# Nanobody edits against an archaeal nucleotidyl transferase domain

A tyrosine on a helix, with a lysine and an arginine nearby, is the most distinctive residue of this site. The target is a polymerase nucleotidyl transferase domain-containing protein from unclassified Candidatus Altiarchaeales, and the binder is a nanobody. All structures and outcomes here are computed predictions, untested by experiment.

Target sequence: MNHYKLAKGMAEDIKGRFGSEISSIVLFGSAAKGGENDESDIDLLVVSKQHLSKGLNDSIGKVLSKGVVPEVLNLTDVEFTRMKTLGSPLYFSIRDEGIKLC

Starting nanobody: QVQLQESGGGLVQAGGSLRLSCAASGSISSLDILGWYRQAPGKQRELVAVIANGATLYADSVKGRFTISRDNAKNTVYLQMDSLRPEDTAVYYCNAEYFGEGRGEYWGQGTQVTVSS

Co-folded model of the target and the binder:
């Protein structure tokens, strides 16, 4: 299974559920760099106006049923912006290697 | 490649106002982070303000006096500077971090702001 295609489908599902609450969804980590395998993680950053904790479980469940364990980090716009201003190593990883899915 | 062009700097009396503009050649998207930094003579460049999608962050030294905003139709970010102080004298730089089309970090050439007493 192509982890990029799974991540894209997951991003579309999340965007469909939350609509305008979503500012962006970014694939990062090994799948973004092309280092995928059957057991590789899907690492998603979901940037939104508010935290989405309750609604993300359904989207995660769909991907788990296909044998891939997603790691979903949900940040608000403010939290993501602060990562840049604080010089977070994770911010730079997303900046340099992340793939914007929506 | 994205290019950033600052304008609006100049000489102003303490207590006065200026509005800086930064025109970007590339379209601004919701994840992109745009902002302003400044560098006074003999000092390190410091954050002034940043904006991403509607979220703003300000340096403590400018809160309540400066306002960052953007006009997506014009691909332009603004810094409204009110109640200016001599300590605000610096070269002000526009900065943009693009995550989509035109990915990368970009800096403008800088515009001088001088606040006289």
């Amino acid at each position: 299974m192509n982890h990029y295609k799974l991540a894209k489908g997951m991003a579309e599902d999340i965007k469909g559920r939350f609509g305008s609450e979503i500012s962006s969804i970014v694939l990062f980590g090994s799948a973004a760099k092309g280092g995928e395998n059957d057991e590789s993680d899907i690492d998603l950053l979901v940037v939104s106006k508010q935290h989405l904790s309750k609604g993300l479980n359904d989207s995660i469940g769909k991907v788990l049923s296909k044998g891939v364990v997603p790691e979903v980090l949900n940040l608000t716009d403010v939290e993501f912006t602060r990562m840049k201003t604080l010089g977070s190593p994770l911010y730079f990883s997303i900046r340099d290697e992340g793939i914007k899915l929506c | 490649q994205v290019q950033l062009q600052e304008s609006g700097g100049g000489l102003v009396q303490a207590g006065g106002s200026l509005r800086l503009s930064c025109a970007a050649s590339g379209s601004i998207s919701s994840l992109d982070i745009l902002g302003w930094y400044r560098q006074a003579p003999g000092k390190q460049r410091e954050l002034v303000a940043v904006i991403a999608n509607g979220a703003t962050l300000y340096a403590d030294s400018v809160k309540g006096r400066f306002t960052i905003s953007r006009d997506n139709a014009k691909n332009t970010v603004y810094l409204q500077m009110d109640s200016l102080r001599p300590e605000d004298t610096a070269v002000y730089y526009c900065n943009a971090e693009y995550f989509g089309e035109g990915r990368g970090e970009y800096w403008g050439q800088g515009t001088q702001v001088t606040v006289s007493s």

Numbering is sequential along each chain, not an antibody scheme. Every edit is in the binder, and each variant is compared with the template, the best design so far.

## 1. Gly54Thr

Gly54, in CDR2, has no steady target contact. After this edit, the binder shows a predicted loss in affinity relative to the template. The model cannot place the variant reliably, so contacts offer no explanation. The starting design remains the template.

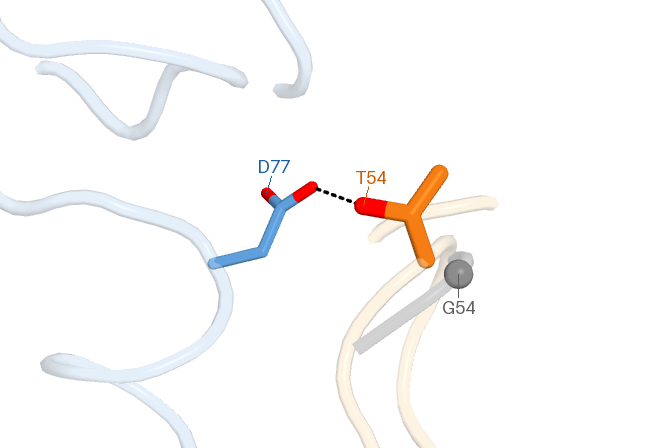
Gly54Thr near target Asp77, with the old side chain gray, the new one orange and the target blue. In every panel, a dashed line is a polar contact in that particular model; some don't hold up in repeat predictions, and the text doesn't count them.

## 2. Ile33Phe and Leu57Tyr

Ile33, in CDR1, rests against target Phe80, Thr81, Lys84 and Tyr91; Leu57, in CDR2, meets target Thr81 and Arg82. The predicted binding verdict is an improvement, and this variant becomes the template.

Phe33 keeps the same partners, while Tyr57 shifts to target Thr85. Binder Asp32 gains a salt bridge to target Lys100, though binder Ser30 and Leu31 lose contacts. The phenyl ring may fill the partly aromatic patch better, but neither edit is isolated.

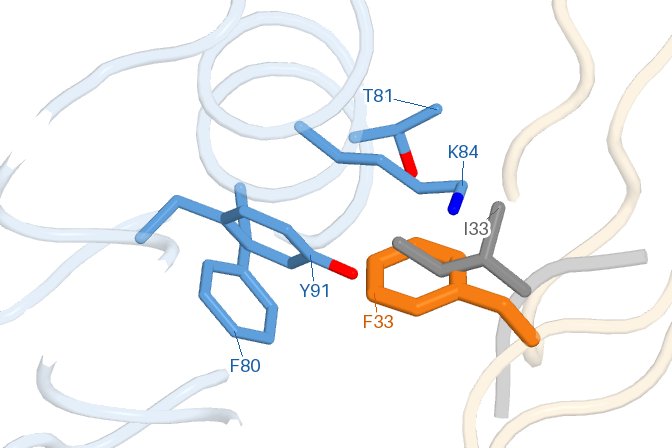
Ile33Phe beside target Phe80, Thr81, Lys84 and Tyr91.

## 3. Tyr57Trp and Phe99Tyr

Tyr57 lies against target Thr85, and Phe99, in CDR3, against target Phe80, Tyr91 and Arg95. For this pair, the model expects binding to hold, and the template stays. Trp57 still meets target Thr85, while Tyr99 loses only target Tyr91. Both positions seem to tolerate a larger aromatic.

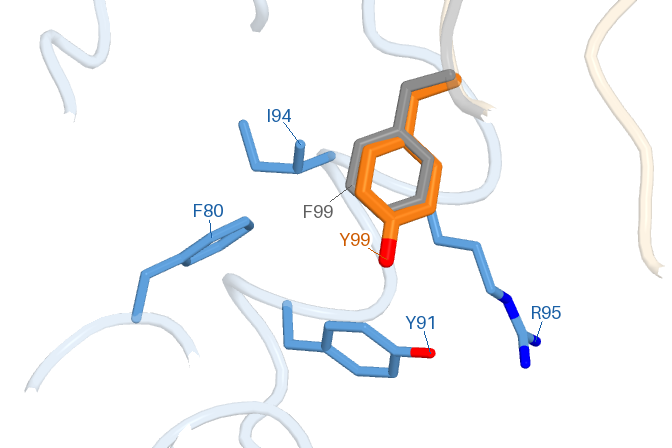
Phe99Tyr among target Phe80, Tyr91, Ile94 and Arg95.

## 4. Tyr57Ile and Arg103Met

Tyr57 touches target Thr85. Arg103, in CDR3, hydrogen-bonds to the backbone of target Arg95 and Gly98 and leans on target Asp96 and Glu97. With these edits, predicted affinity drops below the template's, and neither is kept.

Ile57 reaches target Thr81, Arg82 and Thr85, but Met103 only grazes target Arg95. Losing the hydrogen bonds or the ring at 57 could be responsible.

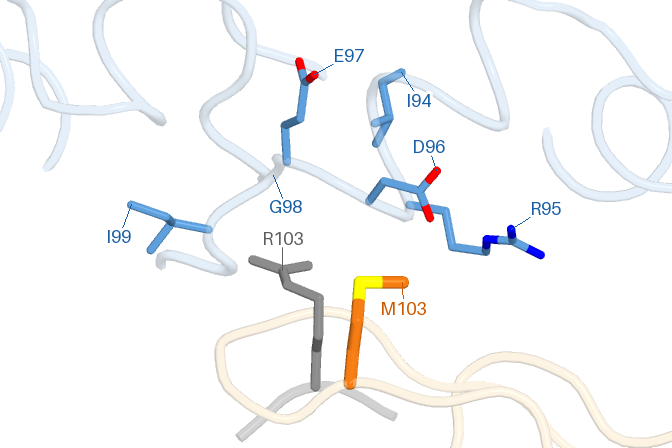
Arg103Met alongside target Ile94 through Ile99.

## 5. Phe33Met, Asn53Ser and Gly100Leu

Phe33 occupies the target's Phe80–Tyr91 patch. Asn53, in CDR2, brushes target Ser23 and Asp77, and Gly100, in CDR3, brushes target Lys100. The computed verdict is far worse binding, so the template stands. No dependable pose emerges. Leucine might strain a loop that needs glycine's flexibility, but the edits cannot be separated.

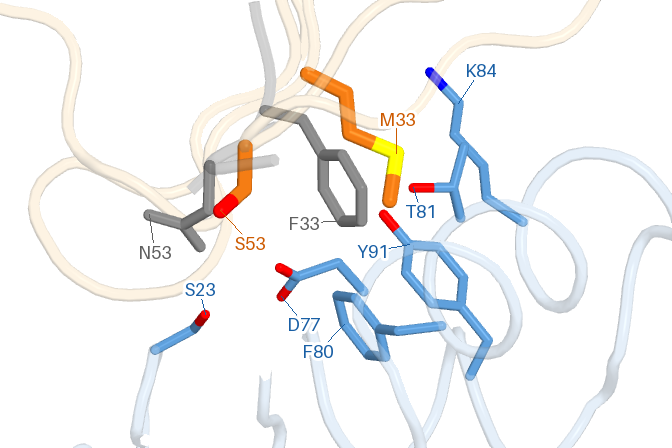
Phe33Met and Asn53Ser with target Ser23, Asp77, Phe80 and Tyr91.

## 6. Phe33Leu, Asn53Asp and Tyr57Pro

Phe33 meets the aromatic patch, Asn53 skims target Ser23 and Asp77, and Tyr57 touches target Thr85. The model expects binding to fall sharply, and the edits are dropped. The pose is uncertain. Asp53 may repel target Asp77, and proline may distort the binder's backbone.

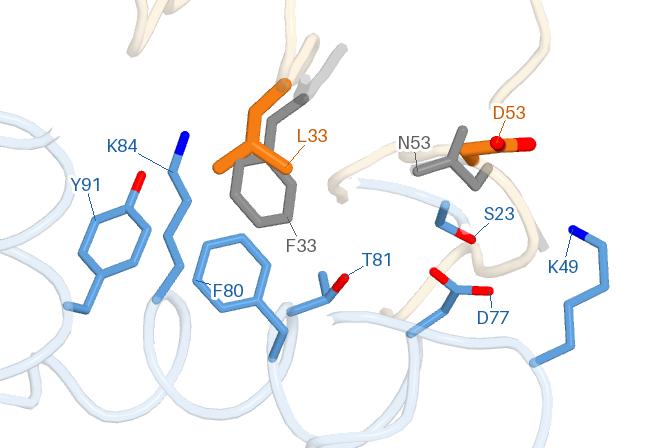
Phe33Leu and Asn53Asp with target Ser23, Asp77, Phe80 and Tyr91.

## 7. Gly54Asp and Arg103Phe

Gly54 has no regular partner, while Arg103 bonds to the backbone of target Arg95 and Gly98. Afterward, the binder shows predicted parity with the template, which is retained.

Asp54 finds no partner either. Phe103 lies against target Arg95, and binder Val50 and Asn53 gain contact with target Thr81 and Asp77, respectively. This packing may offset the lost hydrogen bonds, which appear dispensable here.

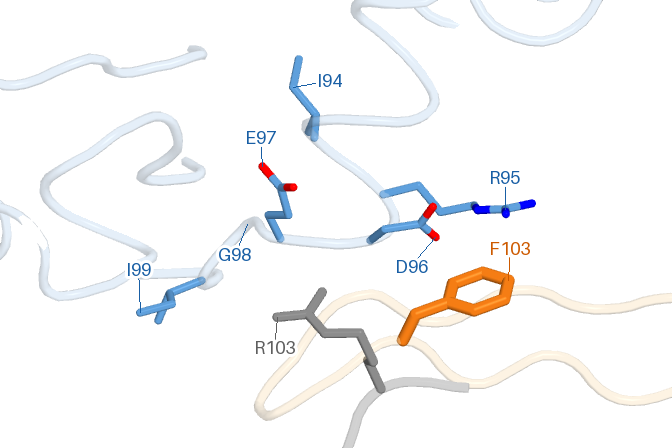
Arg103Phe alongside target Ile94 through Ile99.

## 8. Phe33Met, Tyr57Ile and Arg103Lys

Phe33 sits in the aromatic patch, Tyr57 on target Thr85, and Arg103 along target Arg95 through Gly98. Predicted binding is worsened, leaving the template unchanged.

Met33 keeps the ring's partners, Ile57 spans target Thr81, Arg82 and Thr85, and Lys103 bonds only to the backbone of target Gly98. Binder Ser29, Ser30 and Leu31 regain contacts, while Asp32 loses its salt bridge. Ile57 recurs from variant 4, suggesting that an aromatic suits that position better.

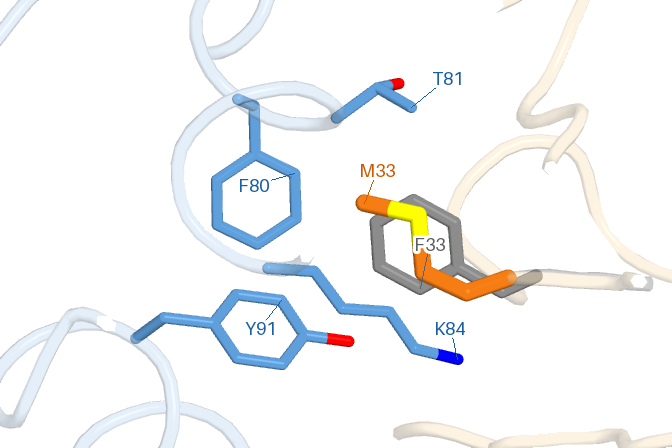
Phe33Met beside target Phe80, Thr81, Lys84 and Tyr91.

## 9. Gly54Thr, Glu97Asp and Arg103Lys

Gly54 has no steady partner, and Arg103 follows target Arg95 through Gly98. Binder Glu97, in CDR3, forms a salt bridge with target Lys84 and a hydrogen bond with target Tyr91. The model expects binding to rise, and all three edits enter the template.

Asp97 keeps those bonds and adds a salt bridge and packing with target Arg95. Lys103 bonds to the backbone of target Gly98; Thr54 remains free. Binder Ser29, Ser30 and Leu31 re-engage as Asp32 lets go. The shorter acid may fit better between the target's positive charges, though no edit can take sole credit. Thr54, unfavorable alone, is acceptable in this company.

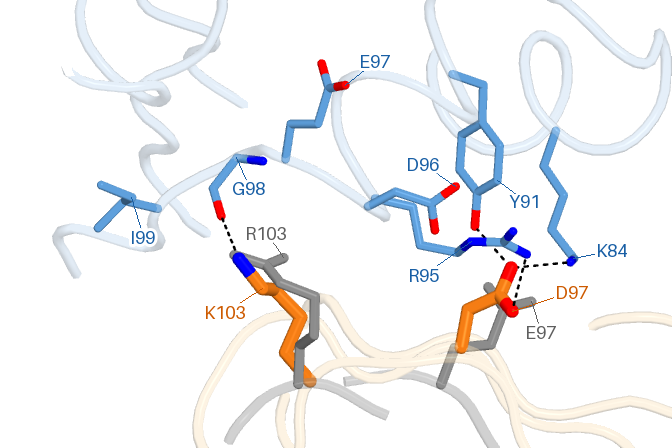
Arg103Lys and Glu97Asp with target Lys84, Tyr91, Arg95 and Gly98.

## 10. Asn53Arg, Phe99Val and Glu105Gln

Asn53 now hydrogen-bonds to target Ser23 and Asp77, Phe99 nestles among target Phe80, Tyr91, Ile94 and Arg95, and Glu105, in CDR3, pairs with target Arg95. These edits bring a large predicted loss in affinity and are discarded. No reliable pose results. Valine probably underfills the ring's space, and glutamine cannot form a salt bridge.

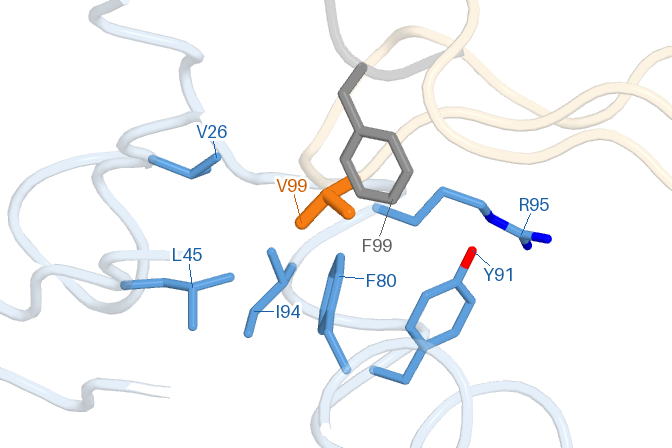
Phe99Val, overlaid on the template's pose, among target Phe80, Tyr91, Ile94 and Arg95.

## 11. Leu31Tyr, Asn53Ser and Gly100Ala

Leu31, in CDR1, contacts target Ser24, Val47 and Phe80. Asn53 bonds to target Ser23 and Asp77, and Gly100 grazes target Lys100. The modelled verdict is weaker binding, so the template stays.

Tyr31 has no steady contact, Ser53 only skims its partners, and Ala100 meets target Gly98. Binder Ser29 and Ser30 lose their hydrogen bonds, suggesting that the bulky ring displaces CDR1.

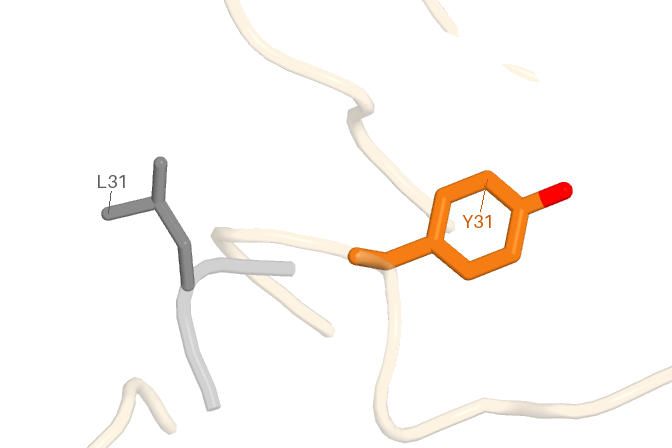
Leu31Tyr, with the old binder overlaid on the new pose and no target residue close enough to draw.

## 12. Leu31Phe and Asp97Glu

Leu31 tucks against target Ser24, Val47 and Phe80; Asp97 engages target Lys84, Tyr91 and Arg95. The model expects binding to fall, and neither edit is kept.

Phe31 loses steady contact, and binder Ser29 and Ser30 again lose their bonds, although Asp32 regains its salt bridge. Glu97 keeps the polar bonds but no longer rests against target Arg95. The repeated pattern suggests that rings fit poorly at 31, though Glu97 may contribute.

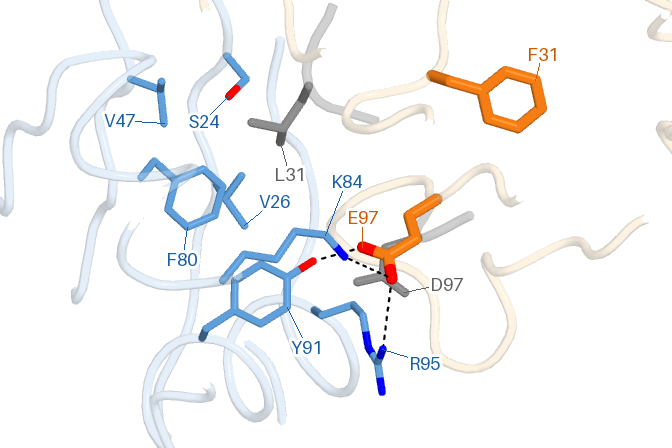
Asp97Glu and Leu31Phe with target Ser24, Val47, Phe80, Lys84, Tyr91 and Arg95.

## 13. Phe33His, Asn53Lys and Lys103Asn

Phe33 fills the aromatic patch, Asn53 bonds to target Ser23 and Asp77, and Lys103 bonds to the backbone of target Gly98. After these edits, predicted affinity lies far below that of the template, which stands. The binder's placement is unresolved; histidine may be too polar for the patch.

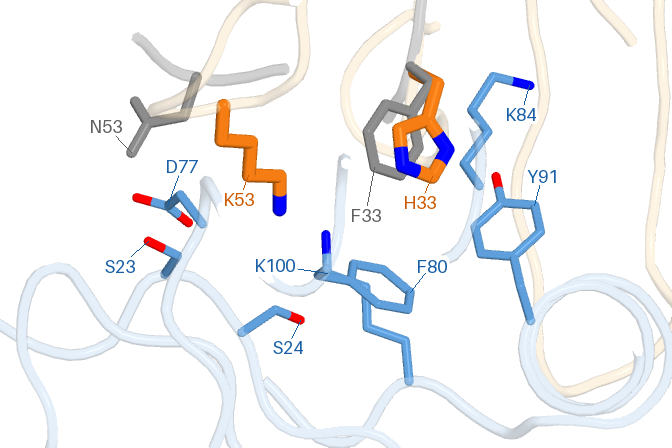
Phe33His and Asn53Lys, overlaid on the template's pose, with target Ser23, Asp77, Phe80 and Tyr91.

## 14. Phe33Leu, Asp97Gly and Lys103Phe

Phe33 and Asp97 both meet target Lys84 and Tyr91, Asp97 also pairs with target Arg95, and Lys103 reaches target Gly98. Computed binding is greatly worsened, and the variant is set aside. It has no trustworthy pose. Since Phe103 was tolerated earlier, losing the acid or the ring at 33 is the likelier cause.

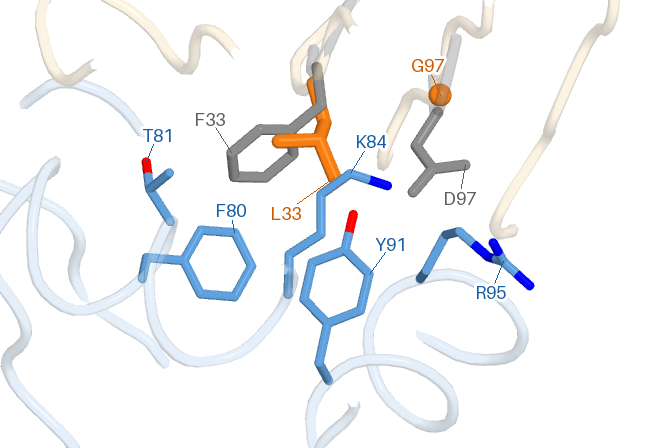
Phe33Leu and Asp97Gly, overlaid on the template's pose, with target Phe80, Lys84, Tyr91 and Arg95.

## 15. Asn53Lys, Phe99Asp and Lys103His

Asn53 bonds to target Ser23 and Asp77, Phe99 lies among target Phe80, Tyr91, Ile94 and Arg95, and Lys103 reaches target Gly98. The model expects binding to fall steeply, so the template remains. No pose is well supported. A charge in Phe99's largely hydrophobic surroundings is plausibly costly.

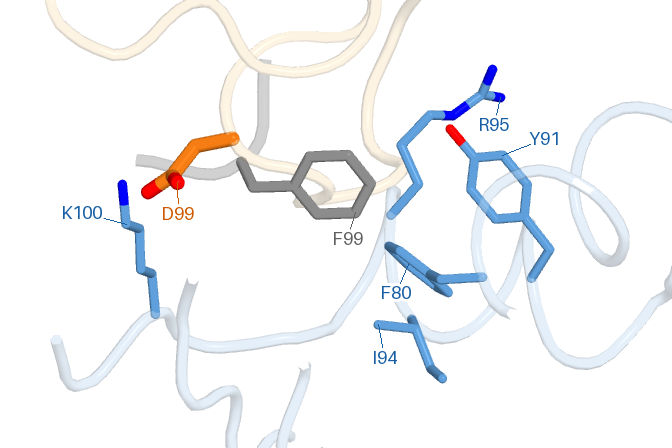
Phe99Asp, overlaid on the template's pose, among target Phe80, Tyr91, Ile94 and Arg95.

## 16. Leu31Tyr, Gly100Trp and Glu105Gln

Leu31 touches target Ser24, Val47 and Phe80, Gly100 brushes target Lys100, and Glu105 pairs with target Arg95. The binder shows a large predicted loss in affinity, and the edits are dropped. The model settles on no pose; added bulk in two loops and the missing charge could each contribute.

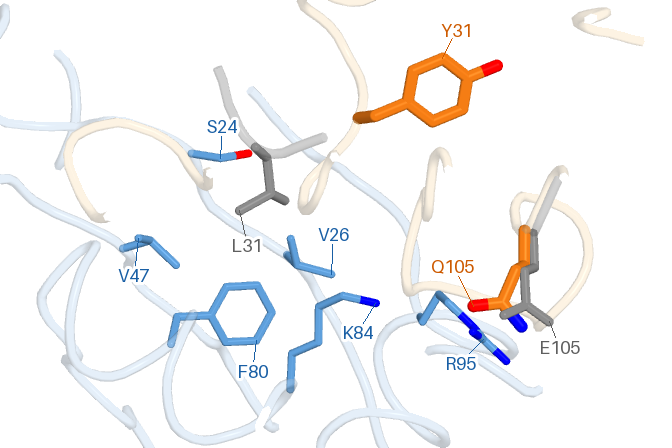
Leu31Tyr and Glu105Gln, overlaid on the template's pose, with target Ser24, Val47, Phe80 and Arg95.

## 17. Ala52Met

Ala52, in CDR2, makes only glancing contact with target Thr81. The predicted verdict is improved binding, and the edit joins the template. Met52 lies against target Asp77, and binder Thr54 now hydrogen-bonds to that same residue. The longer, flexible side chain probably fills space that alanine leaves empty.

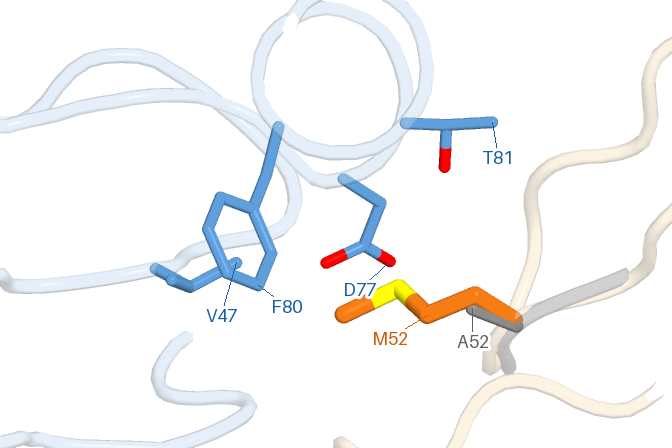
Ala52Met with target Val47, Asp77, Phe80 and Thr81.

## What the target wants

Variant 17 is the best design overall, with a confidently modelled interface and predicted binding far better than the start. It carries Ile33Phe, Ala52Met, Gly54Thr, Leu57Tyr, Glu97Asp and Arg103Lys.

Final nanobody: QVQLQESGGGLVQAGGSLRLSCAASGSISSLDFLGWYRQAPGKQRELVAVIMNTATYYADSVKGRFTISRDNAKNTVYLQMDSLRPEDTAVYYCNADYFGEGKGEYWGQGTQVTVSS

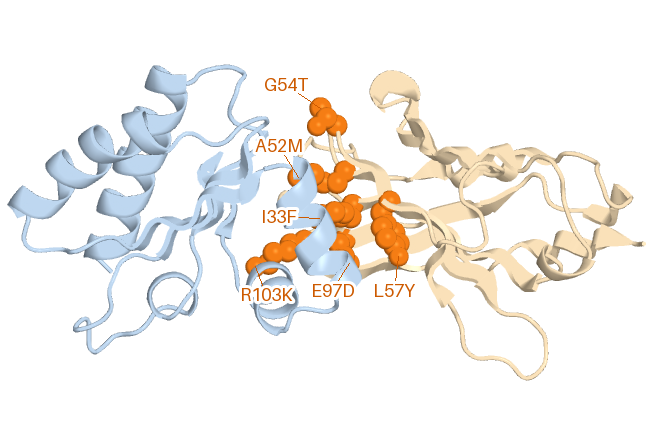
The final complex, with the target pale blue, the binder pale orange and side chains that differ from the start as orange spheres.

The predictions favor aromatic rings at binder positions 33 and 99, against target Phe80 and Tyr91, and another at 57, on target Thr85. They favor acids at binder 97 and 105: Asp97 links target Lys84, Tyr91 and Arg95, and Glu105 also pairs with that arginine. Around target Asp77, they favor methionine at binder 52 and hydrogen bonding from Asn53 and Thr54. Binder Leu31 suits the surface by target Val47, while position 103 is more permissive.

The predictions argue against rings at binder 31, small or charged residues at 99, bulk at 100, replacing Asn53 and neutralizing either acid. These cautions all come from combined edits; Ala52Met is the only predicted gain isolated to one residue.